Client: The target is the filamentous hemagglutinin N-terminal domain-containing protein from Proteus mirabilis.

Target sequence: NETNHNQAEILIAPKNTKGISYNKYDAFQVNDAGVILNNKKVGAELIINEVVDGATSFLTGNIAVVGNAAHVVIANPNGIECHNCSFSNTLQETLVTGKPIIDNEELIGYRLEKAIAPTNKGYGDGKSIDHIGKIVFSNKNDRSSSHSFNKLNIISNNIKLENSFISSKG

Starting nanobody, numbered sequentially along the chain: EVQLVESGGGLVQTGDSLRLSCAASGSTASDGIMAWFRQAPGKQRELVARVTSDGTTNYADFAKVRFTISRDTAKQTVYLQMSSLRPEDTAVYYCAVLLVTSAYWGQGTQVTVSS

In silico complex, binder last:
């Protein structure tokens, strides 16, 4: 009996004049059922997903763009862990432990950021803590799926492969 | 909205065991990842352990042997069983519920391990 978990669907922000949909979230988490970045109405060329709170992103399923294919950025100073993650309908993919830098409505680069402490009333001022998260790739040996990317950019001071293999078709 | 209340922290000695609990309220907590993070003074908040809604667990390297995470879905509660505690485990331990784009944090519970 197969348990069918529904994909979560993310409604992305309207694109700016340069085709960028810039999205800020408190977390970015993808389970085995995957997520959809719904680009059908927005038609963005670049979808930026920036995590602005303190949790590491755990990506364990497929991240699919529905509608026009796009470059997908996942930016999380607190780290990104890809555990058998994959992307569908993406022009390229960027995983970065830092902040995207936008100038004149264009993405011009990334600043590697210190990890962000979560804000709450009983904890400090919420400013960044002095370290940089890591990007980790891992697989379970018995899974048939592998990490799947079109054109992967990895931008971090700390990159780790655990029992895993990265391949690209592009 | 998800609200989280941690309990079970305290002052213990090296080698002791301690069980932390975190009770979540709100209808969406059972759909998310429940996790424990910790933060020592002057250091970064770091993942200790997490457990998905279907029960899959993952641990930081320092926790793999000495700590066990579990969840009781009926009570919307996550536990962290800590054993063989060391002074370097001294920290505020935070419970979190992580949804697709949202994060909820507790206020933290202090664990202090004396030598």
């Amino acid at each position: 009996n197969e348990t069918n978990h529904n994909q979560a669907e993310i409604l992305i922000a309207p694109k700016n004049t340069k085709g960028i949909s810039y999205n800020k979230y408190d977390a970015f988490q993808v389970n085995d059922a995957g997520v959809i970045l719904n680009n059908k109405k927005v038609g963005a060329e670049l979808i930026i997903n920036e995590v602005v709170d303190g949790a590491t992103s755990f990506l364990t399923g497929n991240i699919a763009v529905v509608g026009n294919a796009a470059h997908v950025v996942i930016a999380n100073p607190n780290g990104i862990e890809c555990h058998n993650c994959s992307f569908s309908n993406t022009l390229q993919e960027t995983l970065v432990t830092g902040k995207p830098i936008i100038d004149n409505e264009e993405l011009i680069g990334y600043r590697l950021e210190k990890a962000i402490a979560p804000t709450n009333k009983g904890y400090g001022d919420g400013k960044s803590i002095d370290h940089i998260g890591k990007i980790v790739f891992s697989n379970k040996n018995d899974r048939s799926s592998s990490h799947s990317f079109n054109k992967l950019n990895i931008i971090s001071n700390n990159i780790k492969l655990e029992n895993s293999f990265i391949s690209s078709k592009g | 909205e998800v609200q989280l209340v941690e309990s079970g922290g305290g002052l213990v000695q090296t080698g002791d065991s301690l069980r932390l609990s975190c009770a979540a309220s709100g209808s969406t907590a059972s759909d998310g990842i429940m996790a424990w993070f910790r933060q020592a003074p002057g250091k970064q908040r770091e993942l200790v352990a997490r457990v998905t809604s279907d029960g899959t667990t993952n641990y930081a390297d320092f926790a793999k042997v000495r700590f066990t995470i579990s969840r009781d879905t009926a009570k919307q509660t996550v536990y962290l069983q800590m054993s063989s505690l060391r002074p370097e485990d001294t920290a505020v331990y935070y419970c979190a519920v992580l949804l697709v784009t949202s994060a909820y944090w507790g206020q933290g519970t202090q664990v202090t391990v004396s030598s």

Consultant: Every structure and outcome here is a computational prediction, not a laboratory measurement.

Client: What does the binder substitution A103R do in the first round?

Consultant: Computed binding goes down sharply. In CDR3, alanine rests against target D26, whereas arginine forms a salt bridge with target D53 and a hydrogen bond to the target's T119 backbone. The binder shifts, losing contacts through its Q44, L47 and L98, which may outweigh those gains.

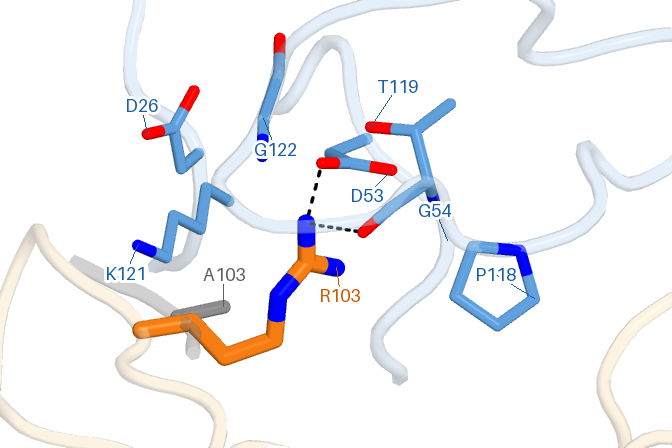
A103R near target D26, D53 and T119, with the old side chain gray, the new one orange and target residues blue. Here and below, any dashes link polar atoms that lie close in one sampled model; the text counts only contacts that most of the models share.

Client: And arginine next door, with S102R?

Consultant: Predicted binding is essentially unchanged. Both side chains only graze target D26 and A27, and no salt bridge appears. The starting sequence remains the working design.

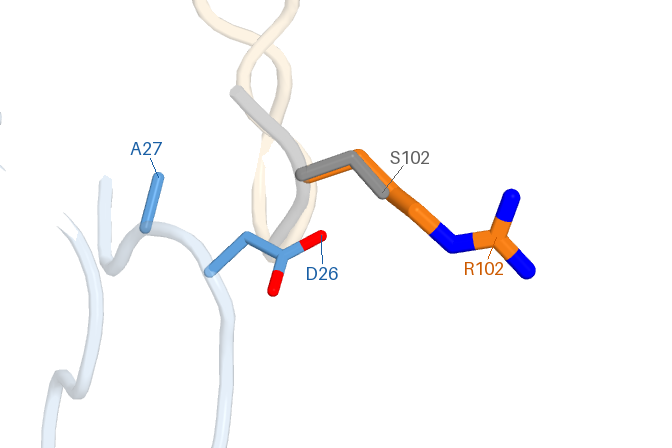
S102R beside target D26 and A27.

Client: What about R50F in CDR2?

Consultant: It ranks better and becomes the working design. Arginine lies against target F58 and hydrogen-bonds to target H83; phenylalanine fits against both, plus target T60. An aromatic ring plausibly suits the rings of F58 and H83. The binder also shifts, gaining hydrogen bonds to target N31 and D32 while giving up some contacts around CDR3.

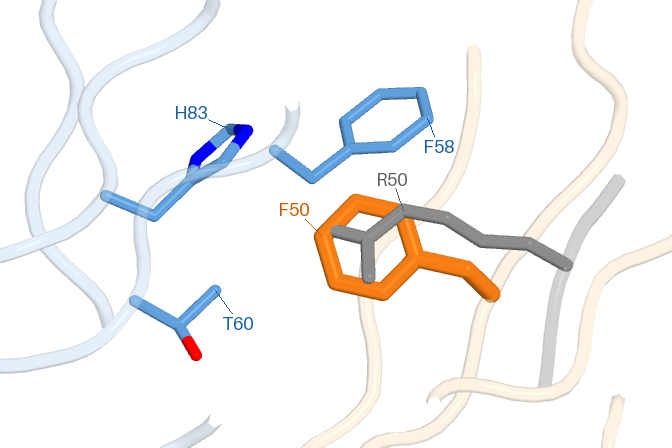
R50F with target F58, T60 and H83.

Client: How does Y104F fare in CDR3?

Consultant: It ranks about level and is not kept. Either ring leans on target K121, so the hydroxyl seems dispensable. A new salt bridge from binder E1 to that lysine brings no evident benefit.

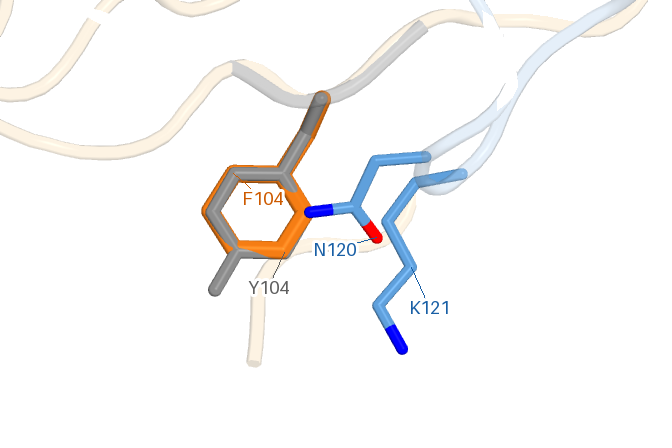
Y104F near target N120 and K121.

Client: What happens with T101Y in the same loop?

Consultant: Predicted binding is greatly reduced. Threonine sits against target Y25, its backbone hydrogen-bonded to that of target D26 and A27. With tyrosine, the binder cannot be placed reliably; the ring may be too bulky for such close backbone pairing.

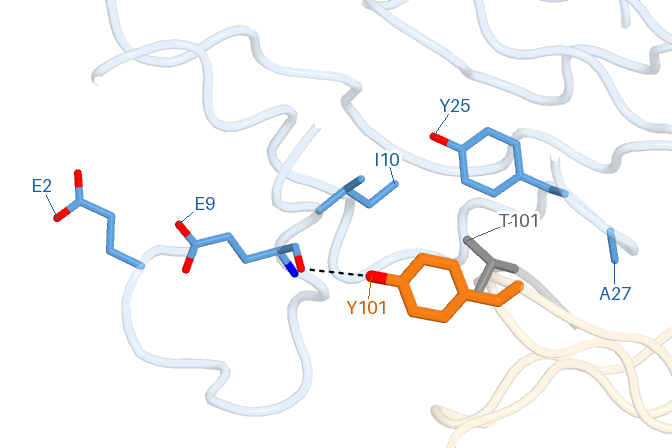
T101Y among target I10, Y25 and A27.

Client: And S53G in CDR2?

Consultant: Computed binding holds steady, and serine stays. Glycine loses the side-chain hydrogen bond to target N31 but keeps the backbone one, suggesting the hydroxyl adds little.

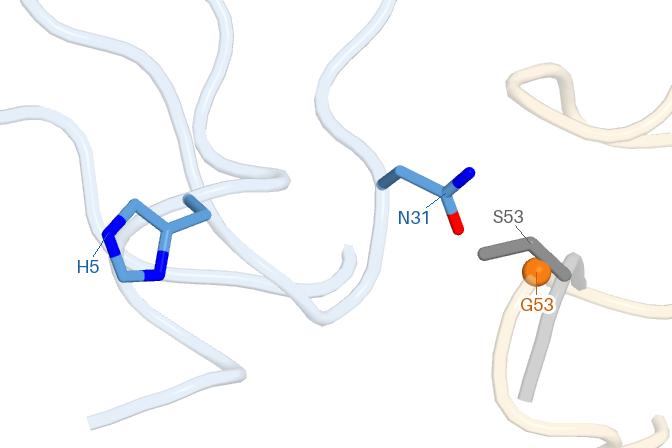
S53G beside target H5 and N31.

Client: What does D31N do in CDR1?

Consultant: The ranking hardly moves, so it is not adopted. Either residue makes a backbone bond to target N31, which needs no side-chain charge. A hydrogen bond from binder Q44 to target H131 disappears at no apparent cost.

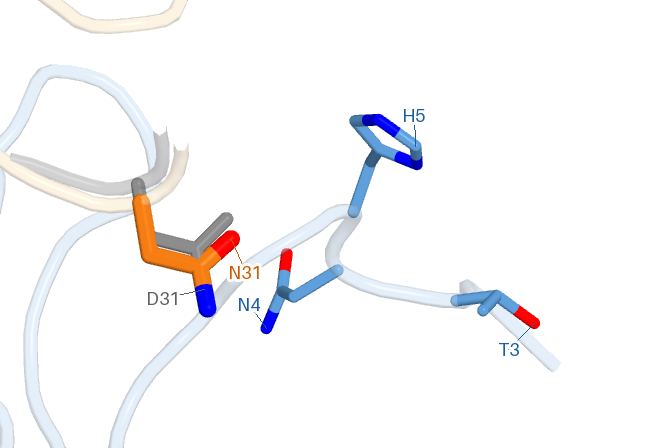
D31N near target T3, N4 and H5.

Client: How about a round combining D31E, S53A, V100P and S102H, across all three CDRs?

Consultant: Predicted binding is improved, and all four enter the working design. Binder H102 hydrogen-bonds to target D26, which serine only brushes, and binder W105 gains contact with target N120. Binder E31 and A53 keep their backbone bonds to target N31, though the hydroxyl bond at 53 goes. Like valine, binder P100 nestles against target A8 and I10 and pairs with the target's Q29 backbone. Proline may stiffen the loop, but no single substitution can take the credit.

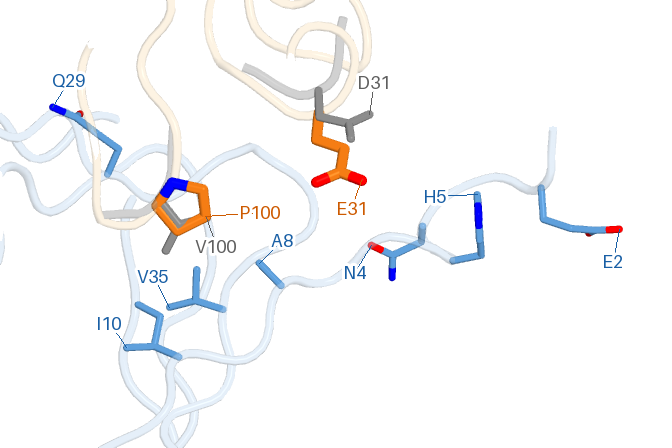
V100P and D31E with target N4, H5, A8, I10 and Q29.

Client: What comes of L98I in CDR3?

Consultant: It ranks far worse. Both isomers touch target Q29 and F58, so the contacts don't explain the drop. Isoleucine branches closer to the backbone, which might fit poorly here.

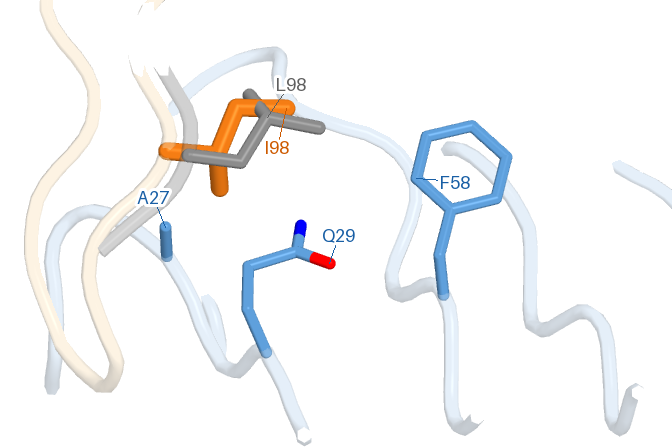
L98I beside target A27, Q29 and F58.

Client: And D54G in CDR2?

Consultant: Computed binding goes up, and the working design takes the glycine. The binder's aspartate presses against target D32, putting like charges together. Glycine instead makes a backbone hydrogen bond to that residue, so relief of repulsion and the new bond probably both help.

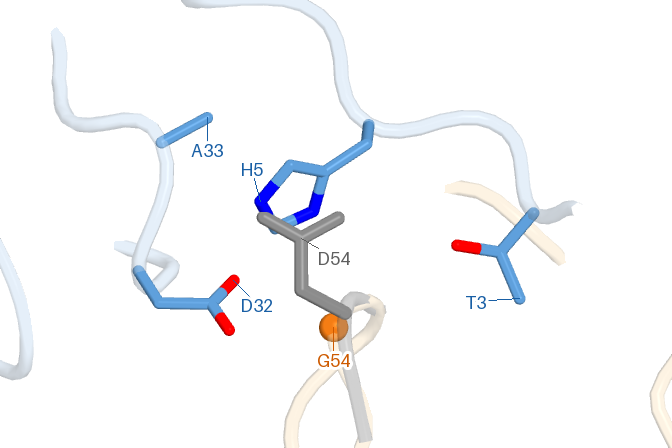
D54G near target H5, D32 and A33.

Client: What about S30T in CDR1?

Consultant: Predicted binding stays about the same, and serine is retained. It only skims target N4, and threonine finds no lasting partner, as befits a peripheral position.

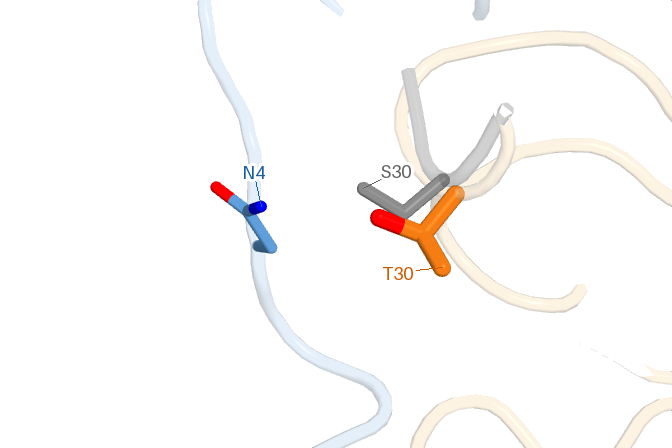
S30T beside target N4.

Client: What if T52S in CDR2 comes with L99F, P100E and T101I in CDR3?

Consultant: The set underperforms badly in silico, with no dependable binding arrangement. In the working design, T52 contacts target D32 and T60, L99 is marginal, and P100 and T101 cover target A8, I10 and Y25. Glutamate may be unwelcome on that largely nonpolar patch, but the four effects cannot be separated.

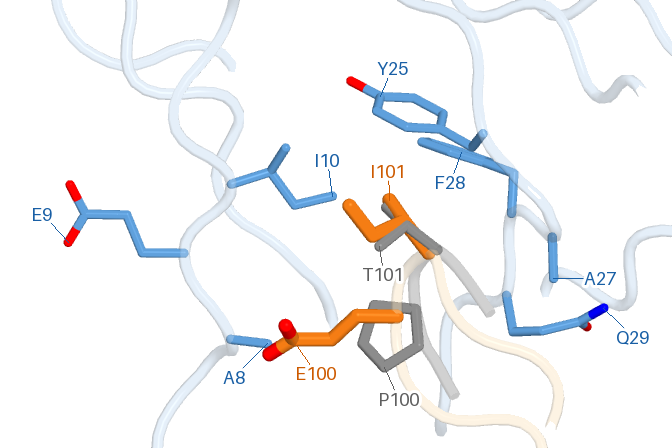
T101I and P100E with target A8, I10, Y25 and Q29.

Client: How does T56I do in CDR2?

Consultant: It ranks roughly even with the working design and is set aside. Isoleucine makes fuller contact with target D32 than threonine does, but a hydrocarbon presumably gains little beside a carboxylate.

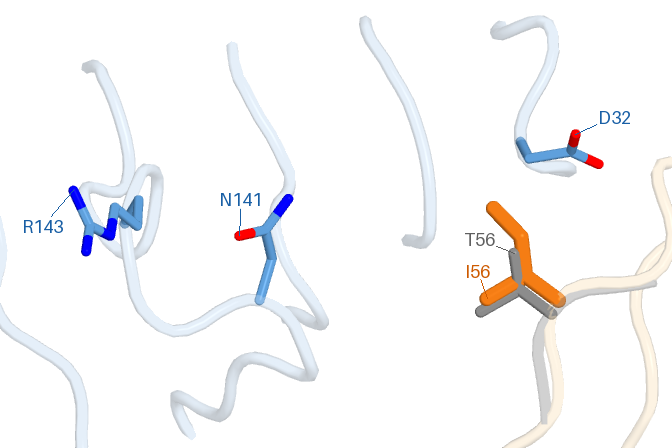
T56I near target D32, N141 and R143.

Client: And a round with S30E and G32E in CDR1, plus G55S and T57H in CDR2?

Consultant: Predicted binding is reduced. Binder positions 30 and 55 lose faint contacts with target N4 and D32 respectively, while position 57 still just brushes target K140. Binder E32 gains a backbone hydrogen bond to target N31, and binder T56 engages target D32 and K140. These contacts neither explain the decline nor single out a culprit.

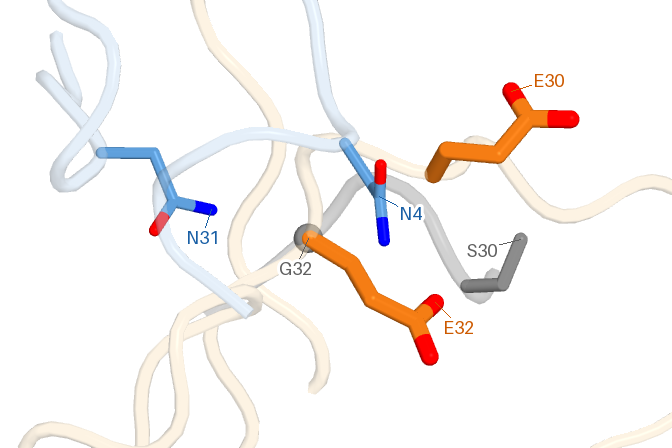
G32E and S30E near target N4 and N31.

Client: What is the effect of I33V in CDR1?

Consultant: Computed binding goes down steeply. Valine still meets target N31, but binder A53 and G54 lose their backbone bonds to target N31 and D32, and binder T52 leaves target T60. A new bond from binder T56 to target D32 does not compensate. Isoleucine's extra carbon may help hold CDR2 in position.

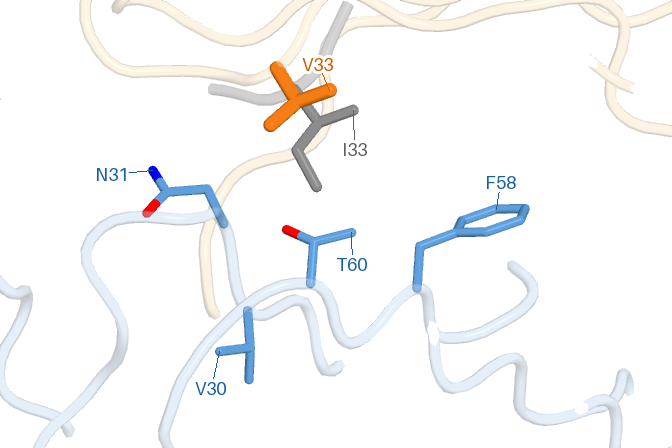
I33V among target V30, N31, F58 and T60.

Client: What about S30G in CDR1, N58D and Y59I in CDR2, and L98P in CDR3 together?

Consultant: The combination ranks far worse, and no trustworthy complex emerges. In the working design, S30, N58 and Y59 scarcely reach the target, while L98 rests on target Q29 and F58. Proline could disturb that fit and the loop's backbone, making L98P a plausible suspect, though this round does not isolate it.

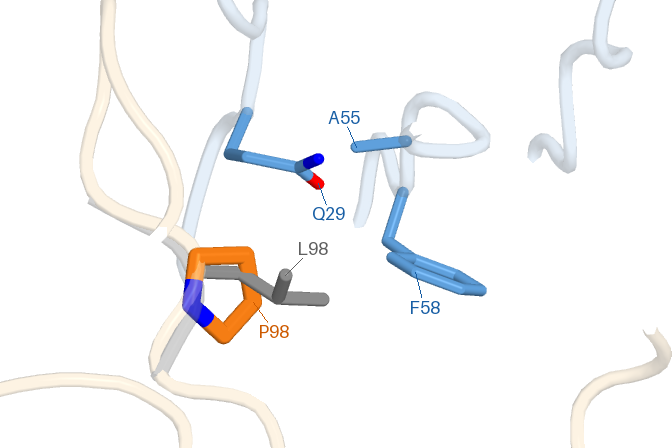
L98P beside target Q29, A55 and F58.

Client: What does the reversal F50R do at this stage?

Consultant: It ranks worse, so phenylalanine stays. Arginine keeps contact with target F58 and forms a salt bridge to target E81, but gives up target T60 and H83. Covering that patch appears more valuable than the charge pair.

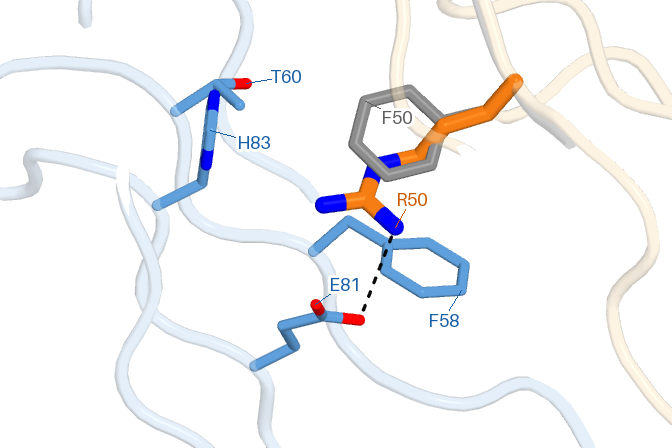
F50R with target F58, T60, E81 and H83.

Client: And the opposite charge, F50E?

Consultant: It underperforms in silico by a wide margin. Glutamate touches target F58 and hydrogen-bonds to target H83, but lacks the ring's broader contact, including target T60. Both charges trail phenylalanine, suggesting a preference for a large nonpolar face.

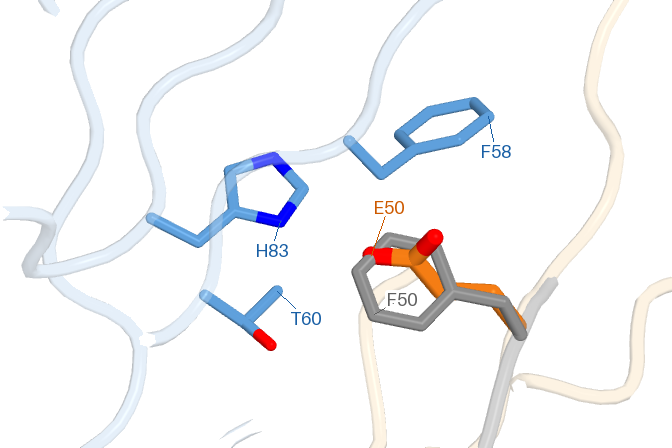
F50E with target F58, T60 and H83.

Client: Which design comes out best overall?

Consultant: The working design carrying D31E, R50F, S53A, D54G, V100P and S102H. It ranks far better than the start, and its interface is predicted with confidence.

Final sequence: EVQLVESGGGLVQTGDSLRLSCAASGSTASEGIMAWFRQAPGKQRELVAFVTAGGTTNYADFAKVRFTISRDTAKQTVYLQMSSLRPEDTAVYYCAVLLPTHAYWGQGTQVTVSS

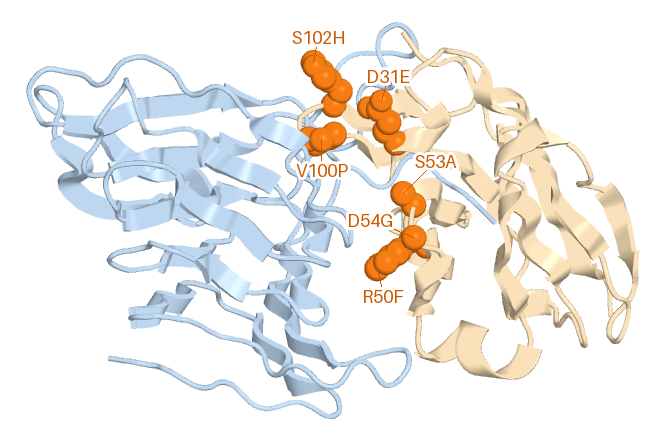
The whole final complex, target pale blue and binder pale orange, with side chains that differ from the start as orange spheres.

Client: So what does this target want from a binder?

Consultant: The predictions favor nonpolar cover for target F58, with an aromatic ring at binder position 50, leucine at 98, and framework F37 and L47 alongside. They also favor compact residues at binder positions 100 and 101, here proline and threonine, which cover target A8, I10 and Y25 while pairing with the backbone of target D26, A27 and Q29. Around target N31 and D32, they prefer backbone hydrogen bonds, with small, uncharged binder residues at 53 and 54 and isoleucine at 33.

They weigh against a charge at binder position 50, an acid at 54, a bulky ring at 101 and arginine at 103. Even conservative substitutions at 33 and 98 carry a large predicted cost, so both are best left as they are.